Substitutions in a minibinder against a CinA C-terminal domain protein

The target was a CinA C-terminal domain-containing protein from Glomeromycetes, and the sequence used may be a single domain of it. The site was a surface where helices lie beside a loop and its flanking strands, offering a mix of acidic side chains, exposed backbone and hydrophobic patches.

Target sequence: MGTINLANNLFQKLLQLNYLITTIESCTGGLIANLITDISGSSQVFWGGRVVYDNKAKIALGVDPSIIESYGVVSYETARSMAENGLLELQRSYMNNNNDKHFICVATTGLAERSHENNGNKEGGVCWIGVASSNKDTILVEKIDASALLSRKETKLEFAKRAIELVEKHL

Starting binder, 68 residues in three helices: MPETDEERFERALRRLRARFGPGPEPSDDPEFRRMLREAVYYYGRALGAENNEEFEAARERFLELLRR

Modelled complex:
Amino acid sequence: MGTINLANNLFQKLLQLNYLITTIESCTGGLIANLITDISGSSQVFWGGRVVYDNKAKIALGVDPSIIESYGVVSYETARSMAENGLLELQRSYMNNNNDKHFICVATTGLAERSHENNGNKEGGVCWIGVASSNKDTILVEKIDASALLSRKETKLEFAKRAIELVEKHL
Amino acid sequence: MPETDEERFERALRRLRARFGPGPEPSDDPEFRRMLREAVYYYGRALGAENNEEFEAARERFLELLRR
Repeated sequence: MGTINLANNLFQKLLQLNYLITTIESCTGGLIANLITDISGSSQVFWGGRVVYDNKAKIALGVDPSIIESYGVVSYETARSMAENGLLELQRSYMNNNNDKHFICVATTGLAERSHENNGNKEGGVCWIGVASSNKDTILVEKIDASALLSRKETKLEFAKRAIELVEKHL
Repeated sequence: MPETDEERFERALRRLRARFGPGPEPSDDPEFRRMLREAVYYYGRALGAENNEEFEAARERFLELLRR
């Protein structure tokens, strides 16, 4: 499915269900936000986002340093924490106002680089994607392994596409 | 010494009950939902959950426990 179709489908669902979305991106570098904002009218659903690339940026967002120390920055637990903290930030910005909106955050943390020594091997090229929703009691987390045949740029785009798909699944 | 998942769950449950009462009613209060997600997570971890389906099953079990 093309990226424009994925982003447009997400936009239509977010609008229909009265959601605001935020993005907390590491390895995808802002590509999720870019794909969403490519859609005309996306300001109706896109609150904003952060690129939290350095570990200290993740900590400043609210990720507990002990999670990174215990599980690593590319992990289930770090992706989960990034998604929860992004959702909290979005919710806090609407705390004193109308509560008829719903809120969702998608977060990515991973390693887009691949070793040339492992042709066809899946070492590197991994991303953990977390999705936290104000309407859900669990945070949806998935590990994505990109094809060893993809370039760095193609790998980042694949992760962004899978993040959009995971958001739609958690609506 | 790091806390166990059971200890994290017990702490999350205590915080939830301290804020919202010992048998809190379902609520769409954002703080309740956030604290519920934390409790569900550590409950699932304590049960050995490792994937989304197992965490969803843990959520259902926890909500049943909470209603008792």

Every structure here, and every gain, loss or tie, was estimated by computation rather than measured.

In the starting model, the binder's second helix supplied most of the interface. Its Arg33, Leu36 and Arg37 met the target loop around Asp137, and Arg37 also formed a salt bridge with target Glu84. Binder Arg34 lay against target Leu88, Tyr41 against target Tyr76 and Arg80, and Arg45 paired with target Glu77. From the binder's third helix, Asn52 reached target Leu140 and Val141, Phe55 met target Tyr76, and Arg59 met target Asp137 and Thr138. A script chose the substitutions, and each mutant was built from the running best and compared with it.

Mutant P30N/R34I/R37K/F55Y underperformed the starting design in silico. It could not be placed reliably on the target, so only the old contacts were informative. Binder Pro30 had grazed target Gln91, while Arg34 and Phe55 had rested on target Leu88 and Tyr76. Binder Arg37 had linked target Glu84 to the backbone of Lys136. Lysine keeps the charge but lacks arginine's broad array of hydrogen-bond donors, which made R37K a plausible cause, though the four substitutions were not separated. None was kept.

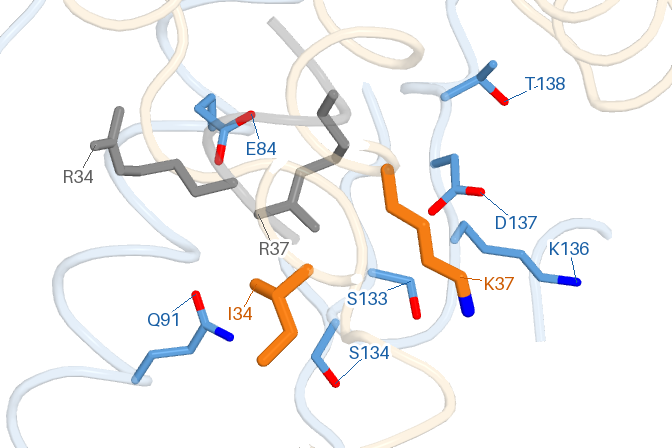
R37K and R34I laid onto the earlier design's pose near target Glu84, Gln91 and Asp137, with old side chains gray, new ones orange and target residues blue. Dashes in these pictures mark polar contacts in a single prediction; the description keeps to bonds found in a majority of the models.

Mutant R59G was far more likely to bind, by the model, and became the running best. Binder Arg59 had lain against target Asp137 and Thr138 and formed a salt bridge with the aspartate. Glycine made no lasting contact, while elsewhere binder Pro30 settled against target Gln91. Losing a salt bridge and putting glycine in a helix would usually be costly. One possible reading was that the long arginine crowded a loop already served by binder Arg33 and Arg37, and that removing it let the second helix sit better.

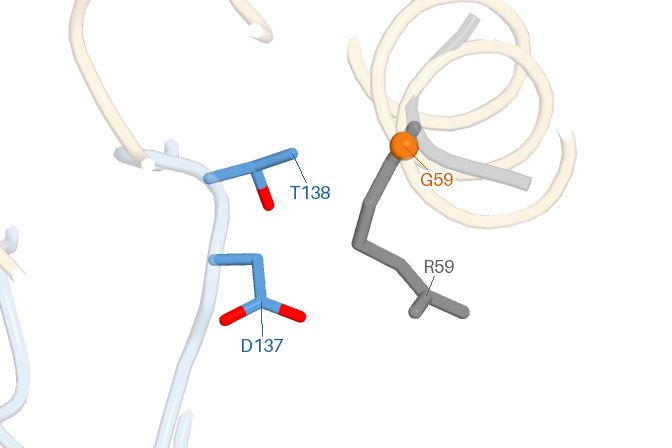
R59G on the binder's third helix, with target Asp137 and Thr138.

Mutant F55Y was predicted to be harmless, performing about level with the running best, and was not carried forward. Binder Phe55 by now only brushed target Tyr76 and Thr138, and tyrosine did the same. Binder Arg33 picked up a contact with target Asn135 without evident benefit. The added hydroxyl apparently found no useful partner.

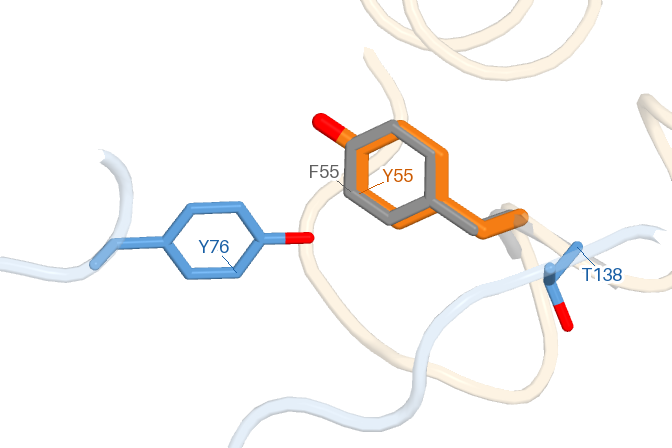
F55Y beside target Tyr76 and Thr138.

Mutant R8I/P30F/E38W/F55W underperformed by a wide margin in silico and was dropped. No dependable model of the complex emerged. Beforehand, binder Pro30 had rested on target Gln91, and the other positions had made only glancing contact: Arg8 with target Tyr71, Glu38 with target Arg80, and Phe55 with target Tyr76 and Thr138. Three larger aromatic side chains may have been too much bulk for the margins of the interface, but no single substitution could be blamed.

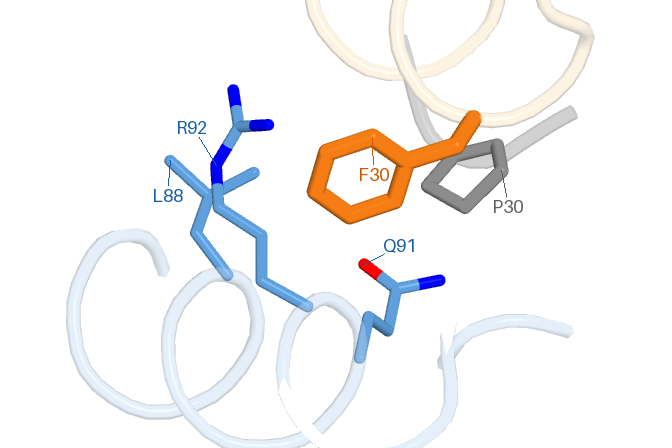
P30F with target Leu88, Gln91 and Arg92.

Mutant R34K was less likely to bind, by the model, so arginine stayed. On the binder's second helix, lysine lay against target Glu84 and Leu88 just as arginine had. The visible difference was one turn away, where binder Arg37 lost its hydrogen bond to the backbone of target Ser133. This suggested that even a swap preserving charge and local packing could disturb a neighbour's geometry.

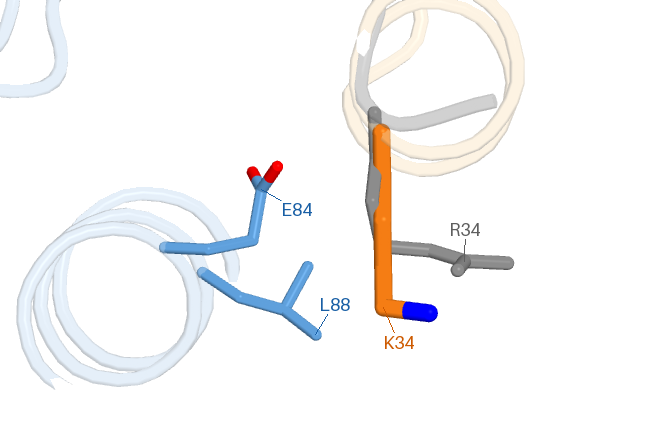
R34K with target Glu84 and Leu88.

Mutant L65E outperformed the running best in silico and replaced it, so the design now carried R59G/L65E. Position 65 sat near the end of the binder's third helix, and neither leucine nor glutamate held any contact with the target. The contacts therefore did not explain the gain. Glutamate may simply have suited that part of the helix, close to the binder's terminal arginines.

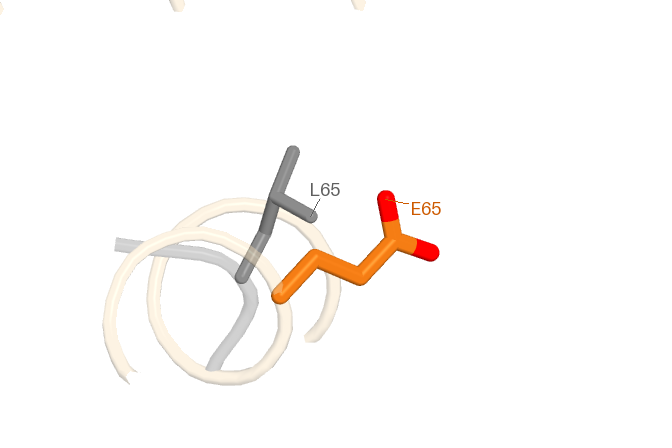
L65E on the binder's third helix, with no target residue near enough to be drawn.

Mutant R37K/V40L/N52D/E56Q was predicted to be very harmful and was discarded. Its position on the target was left uncertain. In the running best, binder Arg37 had paired with target Glu84, hydrogen-bonded to the backbone of Ser133 and Lys136, and lain against Asp137 and Ile139, while its own backbone bonded to target Arg80. Binder Asn52 had hydrogen-bonded to the backbone of target Val141, whereas Val40 and Glu56 only skimmed the target. Lysine would struggle to reproduce the arginine's network, and aspartate lacks asparagine's amide donor, but any of the four changes could have contributed.

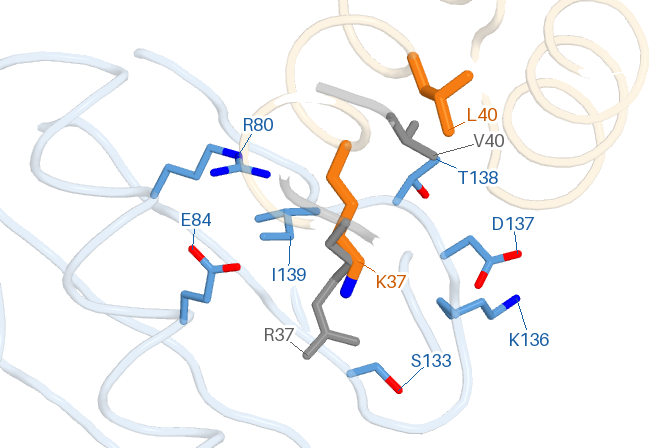
R37K and V40L among target Arg80, Glu84, Ser133 and Lys136 to Ile139.

Mutant E56Y was far less likely to bind, by the model, and was not kept. Glu56, on the binder's third helix, had lightly touched target Thr138 and Leu140, and tyrosine retained only the faint contact with Thr138. So small a change in contacts did not account for so large a drop. The ring's bulk or the loss of negative charge might have mattered.

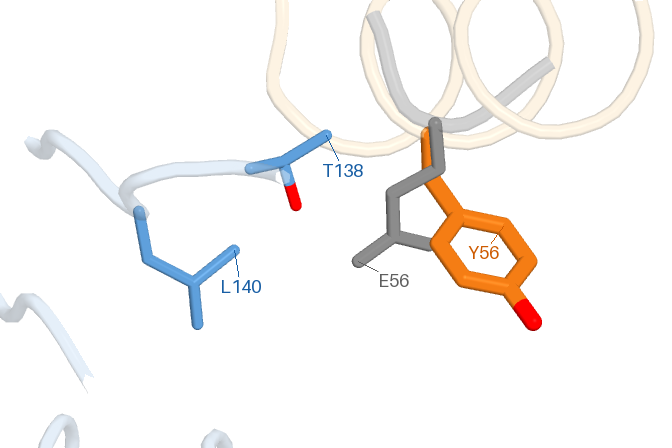
E56Y near target Thr138 and Leu140.

Mutant Y41E badly underperformed in silico, leaving the running best unchanged. Tyr41, on the binder's second helix, had nestled against target Tyr76 and Arg80, and with glutamate the model found no convincing bound arrangement. A tyrosine ring offers a flat face to both an aromatic neighbour and an arginine. Glutamate could in principle have paired with Arg80, but the result suggested that this patch depended on packing that an opposite charge could not replace.

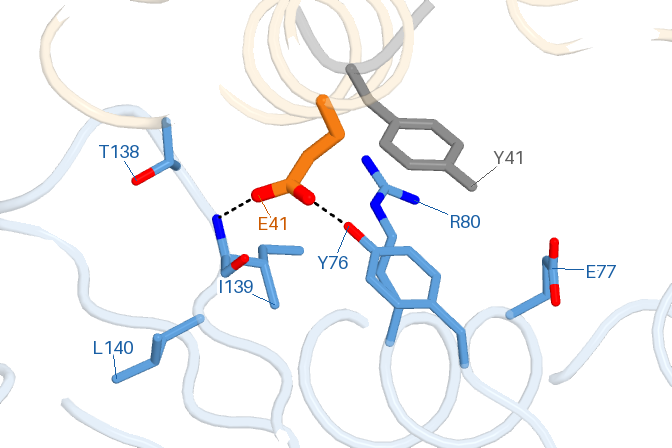
Y41E with target Tyr76, Glu77, Arg80 and Thr138 to Leu140.

Mutant N52Y was predicted to be strongly harmful and was set aside. Binder Asn52 had rested on target Leu140 and hydrogen-bonded to the backbone of Val141. Tyrosine kept the Leu140 contact, reached target Lys169 and His170, and hydrogen-bonded to the histidine. Elsewhere, binder Arg8 and Tyr41 gained hydrogen bonds to target Tyr71 and Glu77, respectively, and binder Phe55 closed onto target Tyr76. However, the Val141 bond was gone, as was the bond from binder Arg33 to the backbone of target Asn135. The larger residue may have shifted the binder, trading well-placed backbone bonds for contacts of less value.

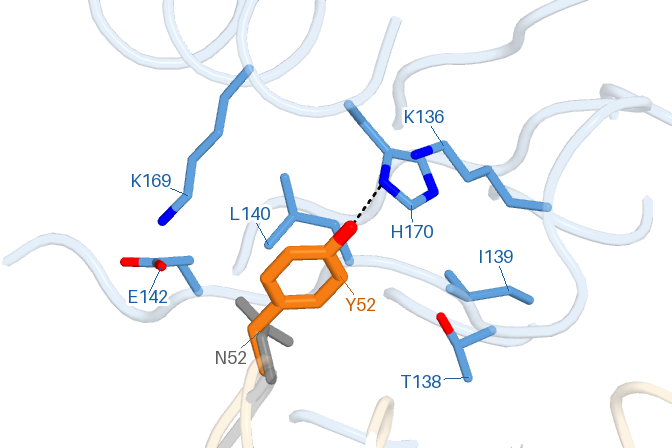
N52Y with target Leu140, Glu142, Lys169 and His170.

Mutant R8V/R34N/R37E/N52W came out much less likely to bind, by the model, and was also dropped. It gave no trustworthy complex. Binder Arg8 had only grazed target Tyr71, and Arg34 had lain against target Glu84. R37E put a negative charge where arginine had sat between target Glu84 and Asp137, and N52W removed the amide that met the target strand. Charge repulsion and excess bulk were both reasonable explanations, and this mutant could not distinguish them.

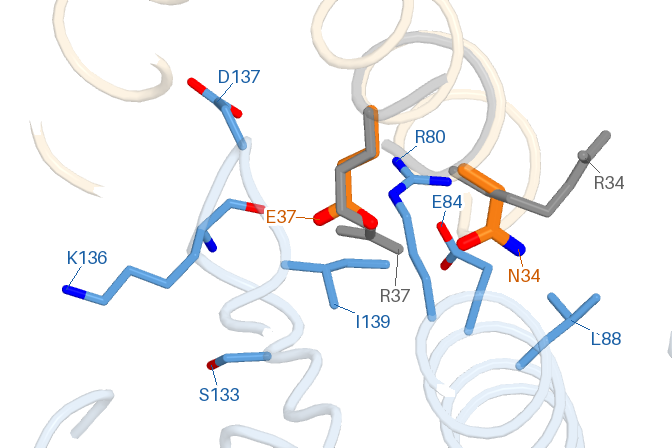
R37E and R34N laid onto the earlier design's pose, with target Arg80, Glu84, Leu88 and Asp137.

Mutant R37L underperformed severely in silico, and arginine was retained. This substitution alone was enough to leave the binder without a well-defined placement. Leucine favors helices, but its side chain can neither pair with target Glu84 nor donate hydrogen bonds to the backbone of Ser133 and Lys136. The result supported binder Arg37 as a polar anchor, in line with the poor showing of the mutants that contained lysine or glutamate there.

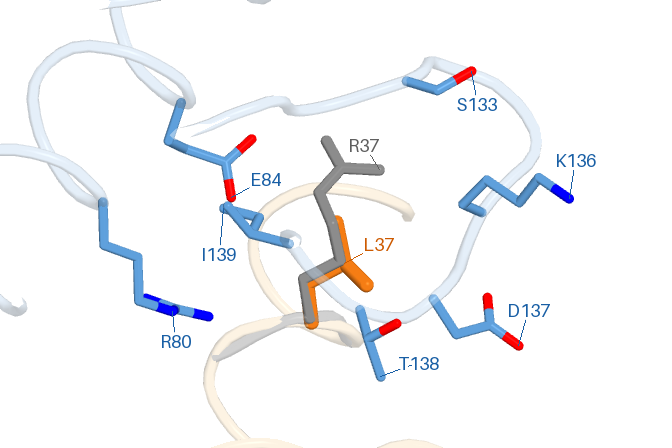
R37L laid onto the earlier design's pose, with target Glu84, Ser133, Lys136 and Asp137.

Mutant V40L was predicted to be highly harmful and was not adopted. Val40, on the binder's second helix, had made slight contact with target Asp137 and Thr138, and leucine pressed more fully against Asp137. No contact was lost elsewhere, so the cause was unclear. A longer nonpolar side chain may have crowded the loop or shielded its carboxylate from water without offering it a partner.

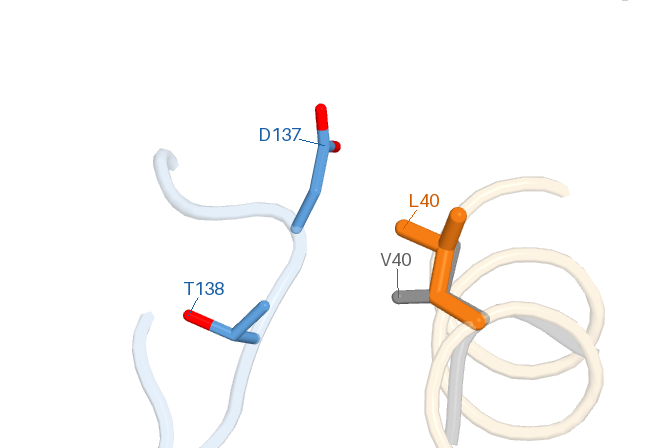
V40L facing target Asp137 and Thr138.

Mutant L36R was more likely to bind, by the model, and the running best became L36R/R59G/L65E. Binder Leu36 had scarcely reached target Asp137, whereas arginine lay along it and formed a salt bridge. Binder Glu31 also gained a salt bridge with target Arg92, although binder Arg33 lost its bond to the backbone of target Asn135. Charge complementarity was the likely benefit. Since removing Arg59 had helped despite its bridge to the same aspartate, the position supplying the charge seemed to matter.

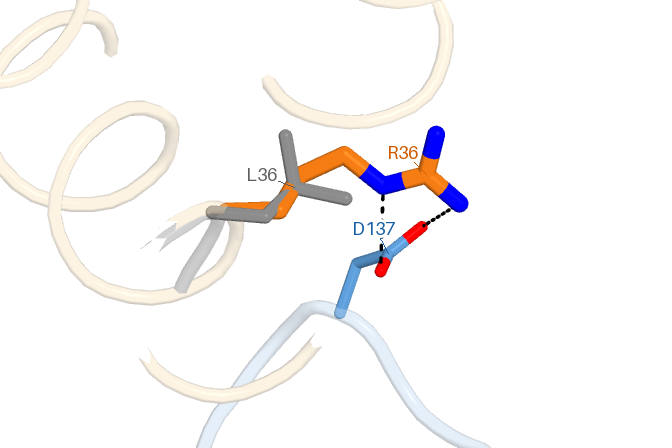
L36R with target Asp137.

Mutant E6Q/R36L/E38S/E56Q underperformed the running best in silico and was not kept. Returning binder position 36 to leucine removed its salt bridge with target Asp137, while binder Arg33 regained its bond to the backbone of target Asn135. The other substitutions changed little: Gln6 stayed clear of the target, Ser38 still grazed target Arg80, and Gln56 rested on target Thr138 as glutamate had. The lost bridge was the simplest explanation and agreed with the single L36R result, though the other changes could have played a part.

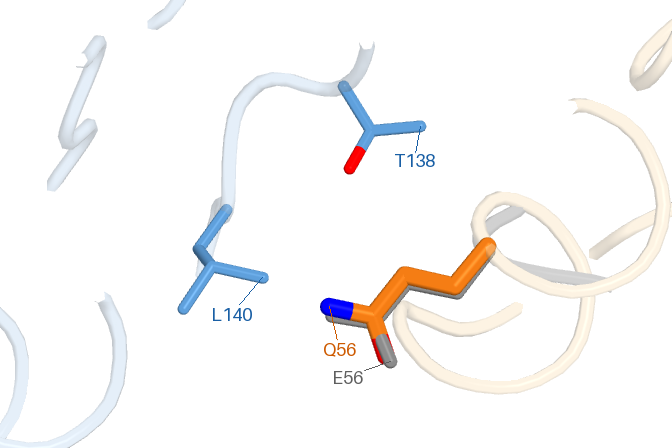
E56Q beside target Thr138 and Leu140.

Mutant R36Q/R45Y/E56G/L63M was far less likely to bind, by the model, and the running best stood. The binder could not be positioned with any certainty. The substitutions removed the charges through which binder Arg36 and Arg45 had paired with target Asp137 and Glu77, along with the Glu56 side chain that had rested on target Thr138. Binder Leu63 had only brushed target Asp137. Losing salt bridges on both sides of the site was a plausible cause, but the individual effects were unresolved.

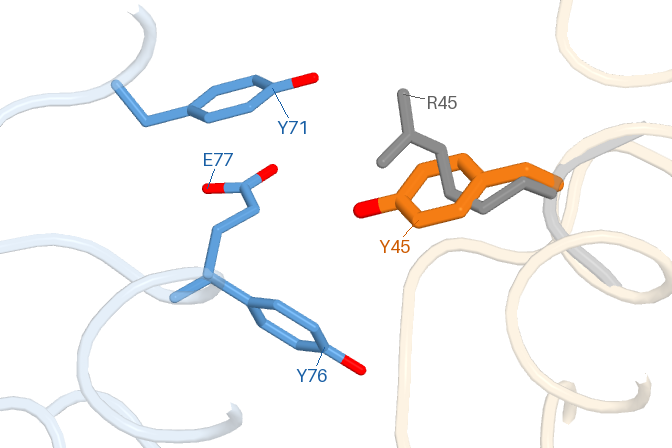
R45Y laid onto the earlier design's pose, with target Tyr71, Tyr76 and Glu77.

Mutant L16F/S27T/E31D/N51T was predicted to be helpful and became the running best. Binder position 16, in the first helix, and loop positions 27 and 51 had no persistent target contact before or after. Shortening binder Glu31 to aspartate gave up the salt bridge with target Arg92, leaving faint contact with Leu88 and Arg92. Nearby, binder Asp28 came to rest on target Met95, and binder Pro30 and Arg34 on target Leu88. Binder Arg36 lost its packing against target Asp137 but kept the salt bridge. The start of the second helix appeared to fit the target more closely, although no one substitution could be credited.

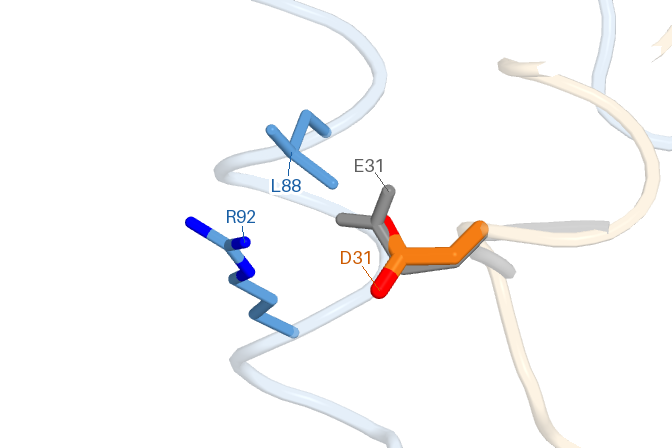
E31D with target Leu88 and Arg92.

That mutant was the best design overall, differing from the start by L16F/S27T/E31D/L36R/N51T/R59G/L65E. It far outperformed the starting design in silico, and its interface was predicted with confidence.

Final binder sequence: MPETDEERFERALRRFRARFGPGPEPTDDPDFRRMRREAVYYYGRALGAETNEEFEAAGERFLEELRR

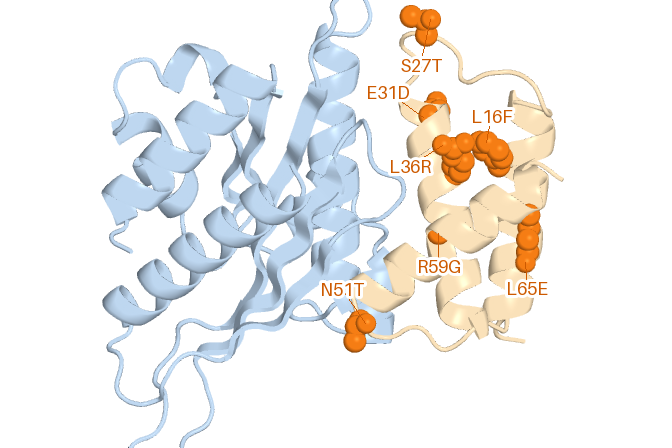
The whole final complex, with the target pale blue, the binder pale orange and the side chains that differ from the start as orange spheres.

The predictions favored a binder whose second helix presented arginines to the target's acidic residues and loop backbone. Binder Arg37 was central, joining target Glu84 to the backbone of Ser133 and Lys136. Binder Arg33 and Arg36 paired with target Asp137, and Arg45 with target Glu77, although positions 33 and 45 were never tested alone. Arginine was also preferred to lysine at binder position 34, over target Glu84 and Leu88. Beyond the arginines, the model favored an aromatic Tyr41 against target Tyr76 and Arg80, and a compact amide, Asn52, at the backbone of target Val141. Binder Asp28 and Pro30 completed the interface along target Leu88, Gln91 and Met95, and binder Glu56 rested on target Thr138.

The predictions disfavored replacing binder Arg37, putting glutamate at 41, or adding bulk near the target loop and strand, as with leucine at 40 and tyrosine at 52 or 56. In that same region, glycine at binder position 59 was much preferred to arginine. Extra contacts alone did not improve predicted binding, which favored keeping the hydrogen bonds to the target's backbone from Arg37 and Asn52 and leaving room around its loop.